Side-chain swaps in a minibinder against an IrrE N-terminal-like domain

The target was an IrrE N-terminal-like domain-containing protein from Rhodobacterales: MPARHPSYPYVEPVSACPTPLEIEVLADGCAHEWGCRRGISLDEICTNAGVDIEYSHYPNEIMLEIPLEAQPVIWLPRPSRKRDDRVIVATALGHWALHLEKTRQANLGCGIQALYKPTSNQAREEARAFGAAFLMPKDTFFTFWSEGRSQAVSDHFDVPTEFVYLRAASLELRDTG

The starting binder had 76 residues in three helices: MSRRERQEERGRRMRAKWTIEQLEEEIRAVEAAIASSLENMMQDGGTPEAQRVLANLRYQLTENRKALEEKRRRQQ

This is the structural model for those sequences.
Amino acid sequence: MPARHPSYPYVEPVSACPTPLEIEVLADGCAHEWGCRRGISLDEICTNAGVDIEYSHYPNEIMLEIPLEAQPVIWLPRPSRKRDDRVIVATALGHWALHLEKTRQANLGCGIQALYKPTSNQAREEARAFGAAFLMPKDTFFTFWSEGRSQAVSDHFDVPTEFVYLRAASLELRDTG
Amino acid sequence: MSRRERQEERGRRMRAKWTIEQLEEEIRAVEAAIASSLENMMQDGGTPEAQRVLANLRYQLTENRKALEEKRRRQQ
């Protein structure tokens, strides 16, 4: 069995204040690098990103744990819906991609933990914007948004309808077309 | 015409093409998304992002319901 991590403090992710364009570019790059495509499993995405998935059958406050010298862990609740898992993983990967460097620079010697109920909303909003762009690439999203109902978009990307509307809002879309 | 007005006009044309059953499905999906959005806002205090999403969902629900009523009237 692996040894327990050293006892050191954990801090929440620090906002990187990225622009919407910066989030789009990073999400596109990560999607390419980690092989995100229609039908890919969450396990495969996370393996490619170097992130472990663990499951909690009890209430757990931690969504993502980044130790100093071990692989990050995403904690998924059980029971859960598959589409909710996709949003959680994509959001956690957003923290991983956006907030690691800034947070470590500001908090030497600390692990990082993103909480399900964060103390600050700004970093979570950035991570959610990343997650939406990661799962719903801009050009493909435009195509499906312009052709159909939001339920059809939700079914195509395999995400909850609320997340579709988060993506639409980030792209300043109100109606199809 | 502004970008918003063009998007709103396209939305009206798309709703006119949908069947009653499709529109009813869409209304249910939007209602569920509103409920989820409100639950999330109770947890995090209603961030600007959440408020924008909720506003769009409410707009869509209103427009979808108007379109459904118009379709039902035309069938009578």

The binder's first helix lay near the target's Glu172 to Gly177 loop, its second ran past Arg149, Ser150 and Glu162, and its third crossed Tyr165 and Leu166. All structures and binding effects here were predicted from modelled interfaces, not measured. Swaps always name binder residues, and each variant was compared with the working design, the best one so far.

1. Gln22Glu, Glu26Leu and Glu49Leu came first. Gln22 had touched target Arg149, Glu26 had hydrogen-bonded to Ser150 and the Gln151 backbone, and Glu49 had lain near the like-charged Glu125. For this variant, predicted binding was far worse. No reliable pose emerged, though leucine's inability to make Glu26's hydrogen bonds offered one possible cause.

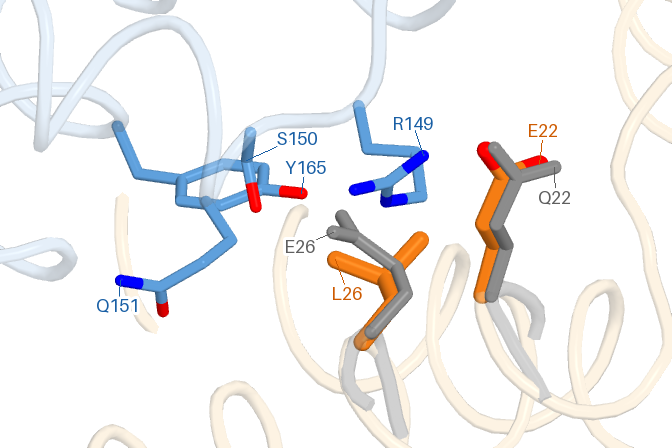
Glu26Leu and Gln22Glu laid onto the earlier pose near Arg149, Ser150 and Gln151, with old side chains gray, new ones orange and target residues blue. These views use one predicted model apiece and draw its polar contacts as dashes; the text goes by what most predictions agree on, which may be fewer bonds.

2. Arg15Lys altered a salt-bridge partner of target Asp175, and Glu49Ala removed the acid beside Glu125. The pair was computed to be binding-neutral. Lys15 found no lasting partner and Ala49 only grazed Glu125. Losing an attraction may have offset relieving a repulsion, or neither mattered much.

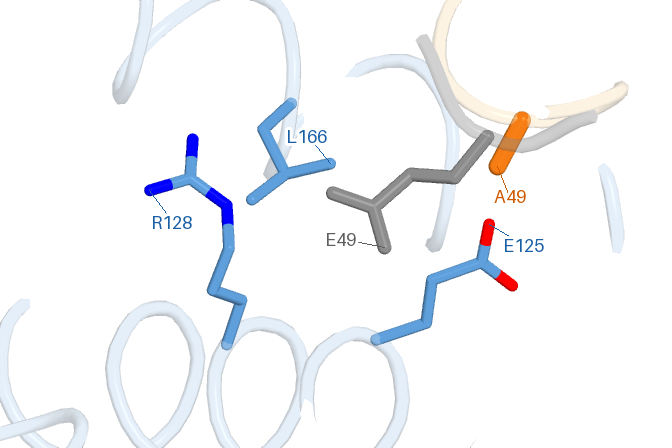
Glu49Ala near target Glu125, Arg128 and Leu166.

3. Gln7Phe replaced a residue hydrogen-bonded to the target backbone at Glu172 and Arg174, while Ala33Ile enlarged one facing Thr161 and Glu162. With these swaps, predicted binding weakened sharply. The pose shifted, Phe7 met Phe142, and Ile33 also reached Tyr165. Lost hydrogen bonds or added bulk could have displaced the binder.

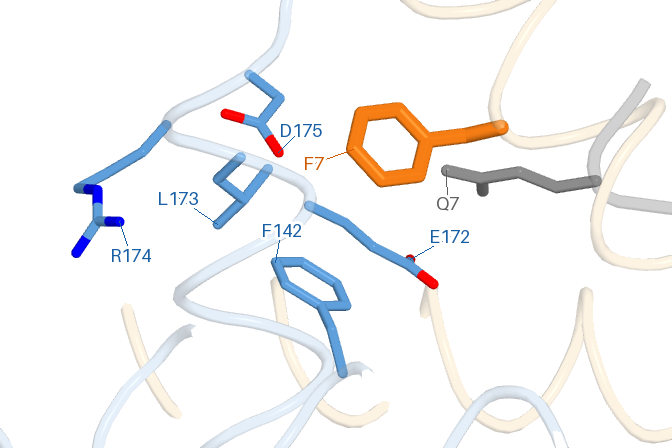
Gln7Phe with target Phe142, Glu172 and Arg174.

4. Met14Lys, Gln22Glu and Asn56Ser were combined. Met14 had rested on target Glu147 and Gln22 on Arg149, while Asn56 had touched Tyr165, Arg174 and the Leu173 backbone. Under these swaps, modelled affinity moved upward, and this became the working design. In a shifted pose, Lys14 hydrogen-bonded to the Trp145 backbone, Glu22 formed a salt bridge with Arg149, and Ser56 hydrogen-bonded to Glu172. The new polar pairings plausibly helped, but none was tested alone.

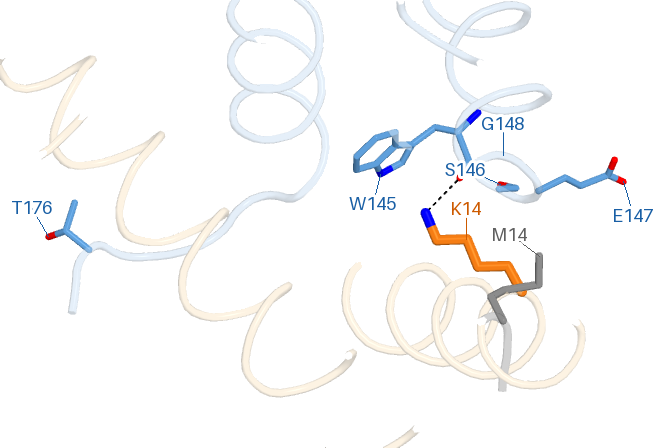
Met14Lys beside target Trp145, Ser146 and Glu147.

5. Ser36Phe and Gln60Phe introduced aromatic rings. Ser36 had lacked a stable contact, and Gln60 had touched target Trp145. On evaluation, this binder was predicted to bind more strongly than the working design, which it replaced. The pose moved again, setting Phe36 against Arg128, Phe163 and Leu166, and Phe60 against Trp145, Tyr165, Ala168 and Arg174. Covering these largely nonpolar patches probably helped. Binder Glu26 also gained a salt bridge to Arg149 and a hydrogen bond to Tyr165.

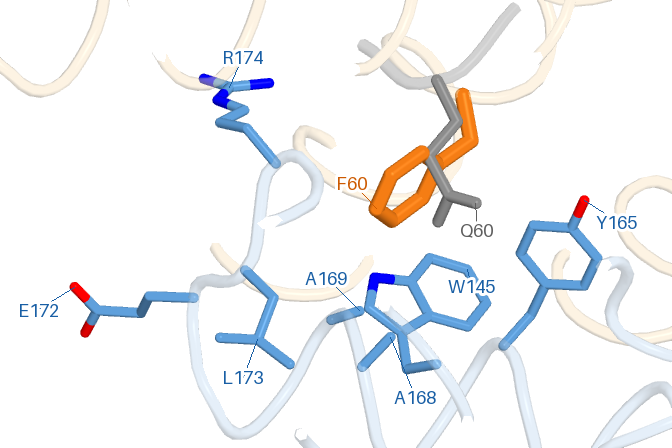
Gln60Phe among target Trp145, Tyr165, Ala168 and Arg174.

6. Glu22Gln removed the charge paired with target Arg149, and Val53Thr put a hydroxyl on a residue touching Ala169 and Ser170. In terms of predicted binding, the variant was on par with the working design, which was kept. Gln22 still lay against Arg149, and Thr53 against Ala169. The salt bridge seemed dispensable, perhaps because binder Glu26 also paired with that arginine.

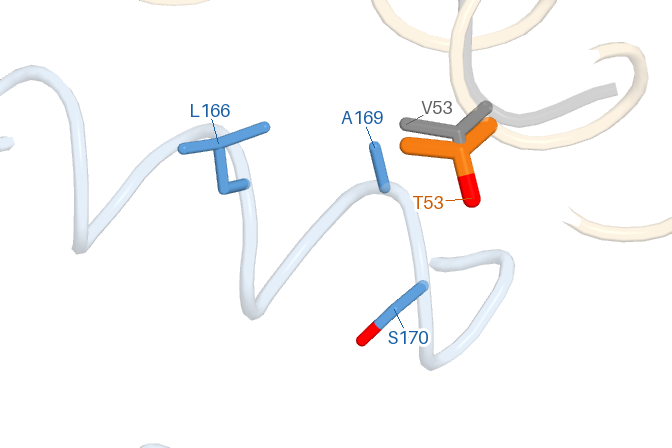
Val53Thr near target Leu166, Ala169 and Ser170.

7. Arg3Asp reversed a charge that had no regular partner, and Glu26Trp replaced the acid bonded to target Arg149, Ser150 and Tyr165. For this variant, the interface was modelled as binding far worse. Asp3 remained unengaged, while Trp26 leaned on Ser150 and Tyr165 without the salt bridge or hydrogen bonds. That lost network was the likelier cause.

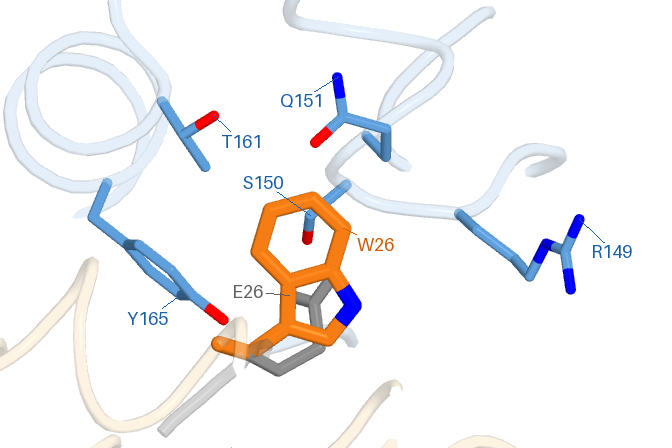
Glu26Trp beside target Arg149, Ser150 and Tyr165.

8. Arg4His changed a residue lying against the like-charged target Arg174, and Leu57Val shortened one resting on Tyr165 and Ala169. These swaps were binding-neutral in the prediction. His4 stayed against Arg174 without the charge clash, while Val57 only brushed Tyr165, Leu166 and Ala169. Reduced repulsion may have balanced looser packing.

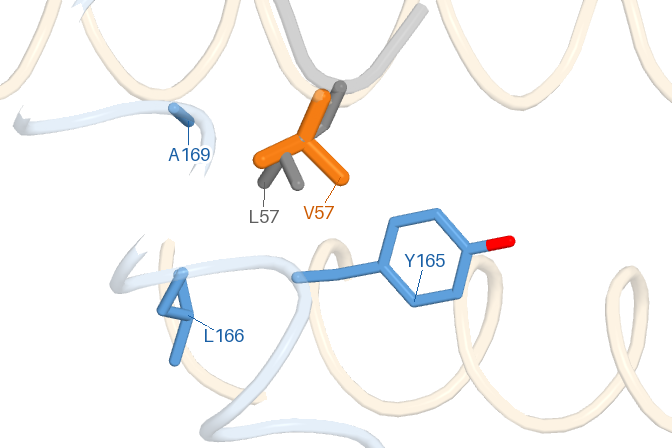
Leu57Val facing target Tyr165, Leu166 and Ala169.

9. Met41Asp placed an acid where methionine had made no lasting contact, and Ser56Asn restored the original residue where serine had touched target Ala169. With this pair, predicted binding improved, giving a new working design. Asp41 formed salt bridges with Arg124 and Arg128, and Asn56 hydrogen-bonded to the backbone of Ala169 and Glu172. An acid suited those neighbouring arginines, and the longer amide seemed to suit the current pose, so either swap could have contributed.

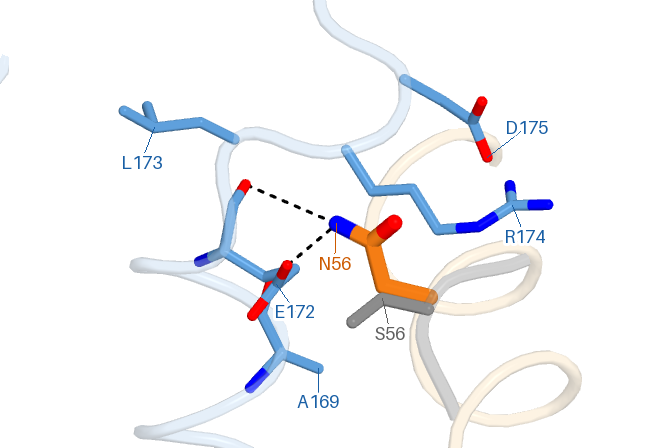
Ser56Asn near target Ala169, Glu172 and Leu173.

10. Asn40Phe, Gln43Pro and Glu49Lys followed. Asn40 had bonded through its backbone to target Arg124, Gln43 had grazed Asn121, and Glu49 had touched Glu125. Under these swaps, computed affinity hardly moved. The pose shifted, with Phe40 against Lys117, Pro43 against Asn121 and Lys49 against Glu125. Lys49 formed no salt bridge, which may explain why the opposite charge brought no evident benefit.

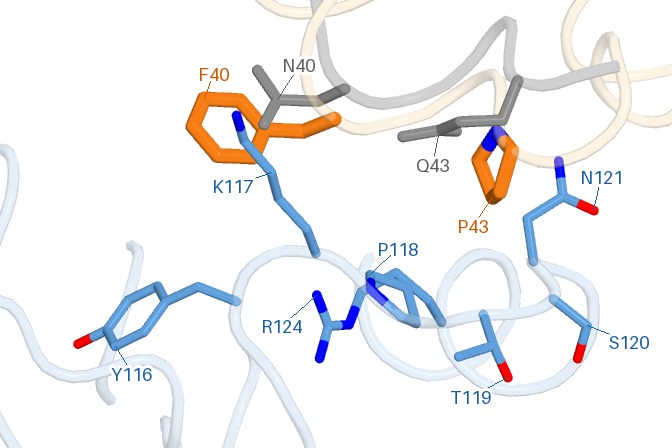
Asn40Phe and Gln43Pro near target Lys117, Asn121 and Arg124.

11. Phe36Tyr added a hydroxyl to the ring lying on target Arg128, Phe163 and Leu166, and Phe60Leu removed the ring on Tyr165, Ala168 and Ala169. When evaluated, this binder was expected to bind about as strongly as the working design. Tyr36 kept its neighbours and hydrogen-bonded to Arg128, while Leu60 retained only Tyr165. Either both swaps were mild or their effects cancelled.

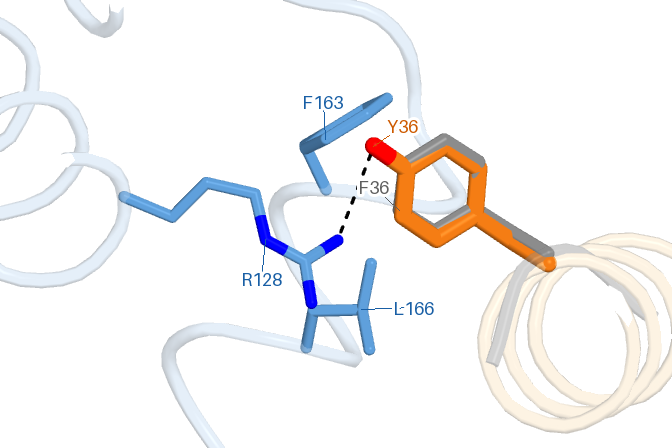
Phe36Tyr with target Arg128, Phe163 and Leu166.

12. Arg3Lys changed a residue that now touched target Leu173 near the like-charged Lys138, and Lys66Ala trimmed one with no steady partner. For binding the target, the predictions put this variant level with the working design. Neither new side chain held a contact, suggesting that both positions were peripheral.

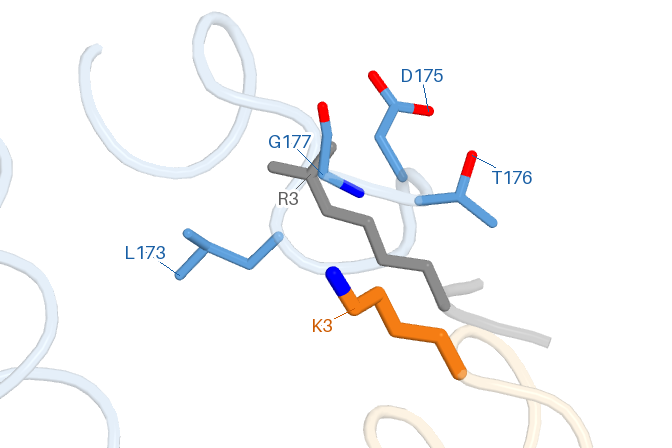
Arg3Lys near target Leu173, Asp175 and Thr176.

13. Glu26Arg reversed the charge bonded to target Arg149, Ser150 and Tyr165, and Phe36Ala took the ring off Arg128, Phe163 and Leu166. For this variant, computed binding was much worse. The pose shifted, Arg26 made only a hydrogen bond to the Gly148 backbone, and Ala36 lost touch with the target. Both a polar network and a nonpolar contact had gone, so the cost could not be assigned to one.

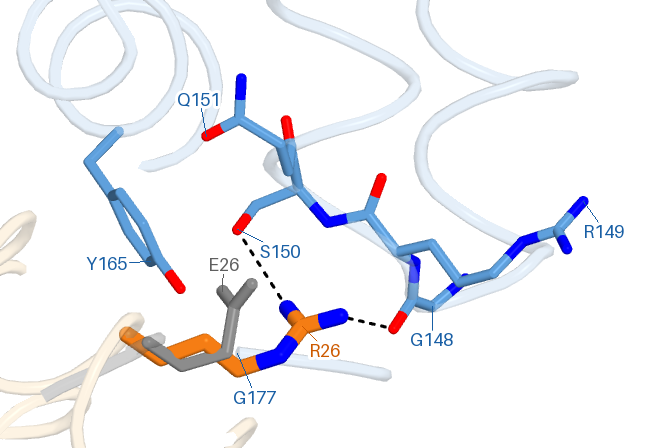
Glu26Arg near target Gly148, Arg149, Ser150 and Tyr165.

14. Arg3Leu removed the charge near target Lys138, and Lys14Tyr replaced a residue hydrogen-bonded to the backbone of Trp145 and Gly148. The combination was predicted to be binding-neutral. Leu3 found no stable partner, and Tyr14 settled against Thr176 and Gly177. New contacts from binder Gln7 and Glu8 to Arg174 may have helped compensate.

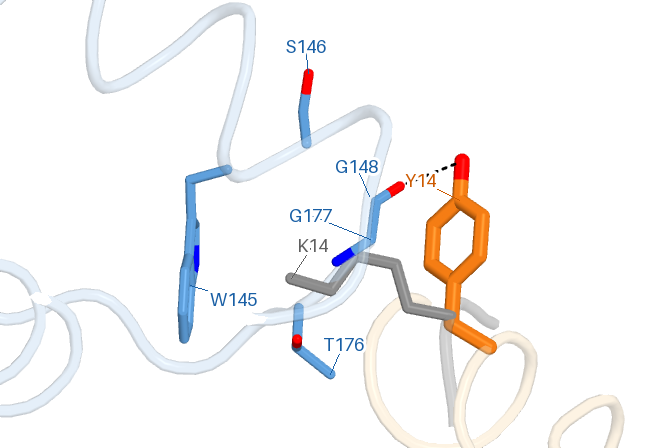
Lys14Tyr among target Trp145, Gly148, Thr176 and Gly177.

15. Lys14His changed the same partner of target Trp145 and Gly148, and Glu49Ile removed the acid against Glu125. With these swaps, modelled binding held steady. His14 only skimmed Ser146 and Thr176, while Ile49 still touched Glu125. Lysine's hydrogen bonds again appeared dispensable.

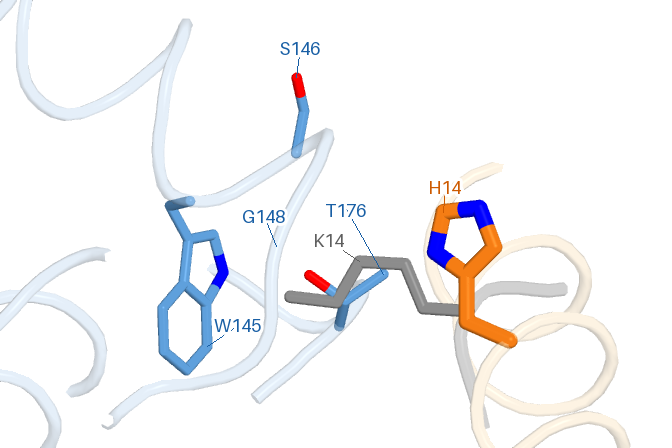
Lys14His near target Trp145, Ser146, Gly148 and Thr176.

The best design overall was variant 9, which carried Met14Lys, Gln22Glu, Ser36Phe, Met41Asp and Gln60Phe. It had a confidently modelled interface and was predicted to bind far better than the start: MSRRERQEERGRRKRAKWTIEELEEEIRAVEAAIAFSLENDMQDGGTPEAQRVLANLRYFLTENRKALEEKRRRQQ

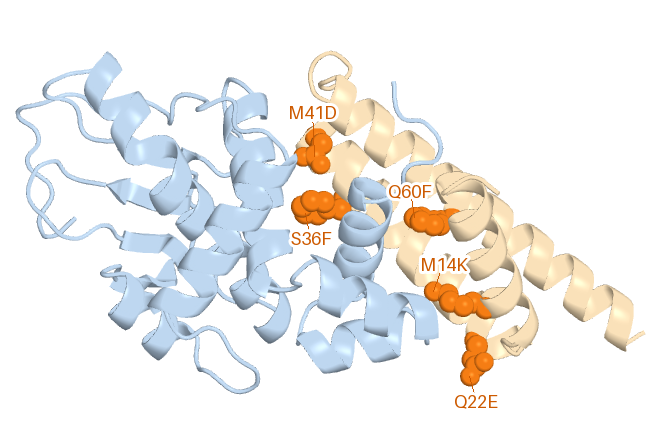
The final complex, with the target pale blue, the binder pale orange and side chains that differ from the start as orange spheres.

For this target, the predictions favored glutamate at binder position 26, bonded to target Arg149, Ser150 and Tyr165. They also favored an aromatic ring at 36, over Arg128, Phe163 and Leu166, and a sizeable nonpolar residue at 60, against Tyr165. An acid at 41, facing Arg124 and Arg128, was favored together with asparagine at 56, reaching the Ala169 and Glu172 backbone. Binder positions 14 and 49 accepted varied side chains, and 22 took glutamine or glutamate.

The predictions argued most consistently against replacing Glu26, since every variant with leucine, tryptophan or arginine there fared far worse. They also cautioned against alanine at 36 and against pairing Phe7 with Ile33. Because swaps were always made in groups, these preferences remained inferences.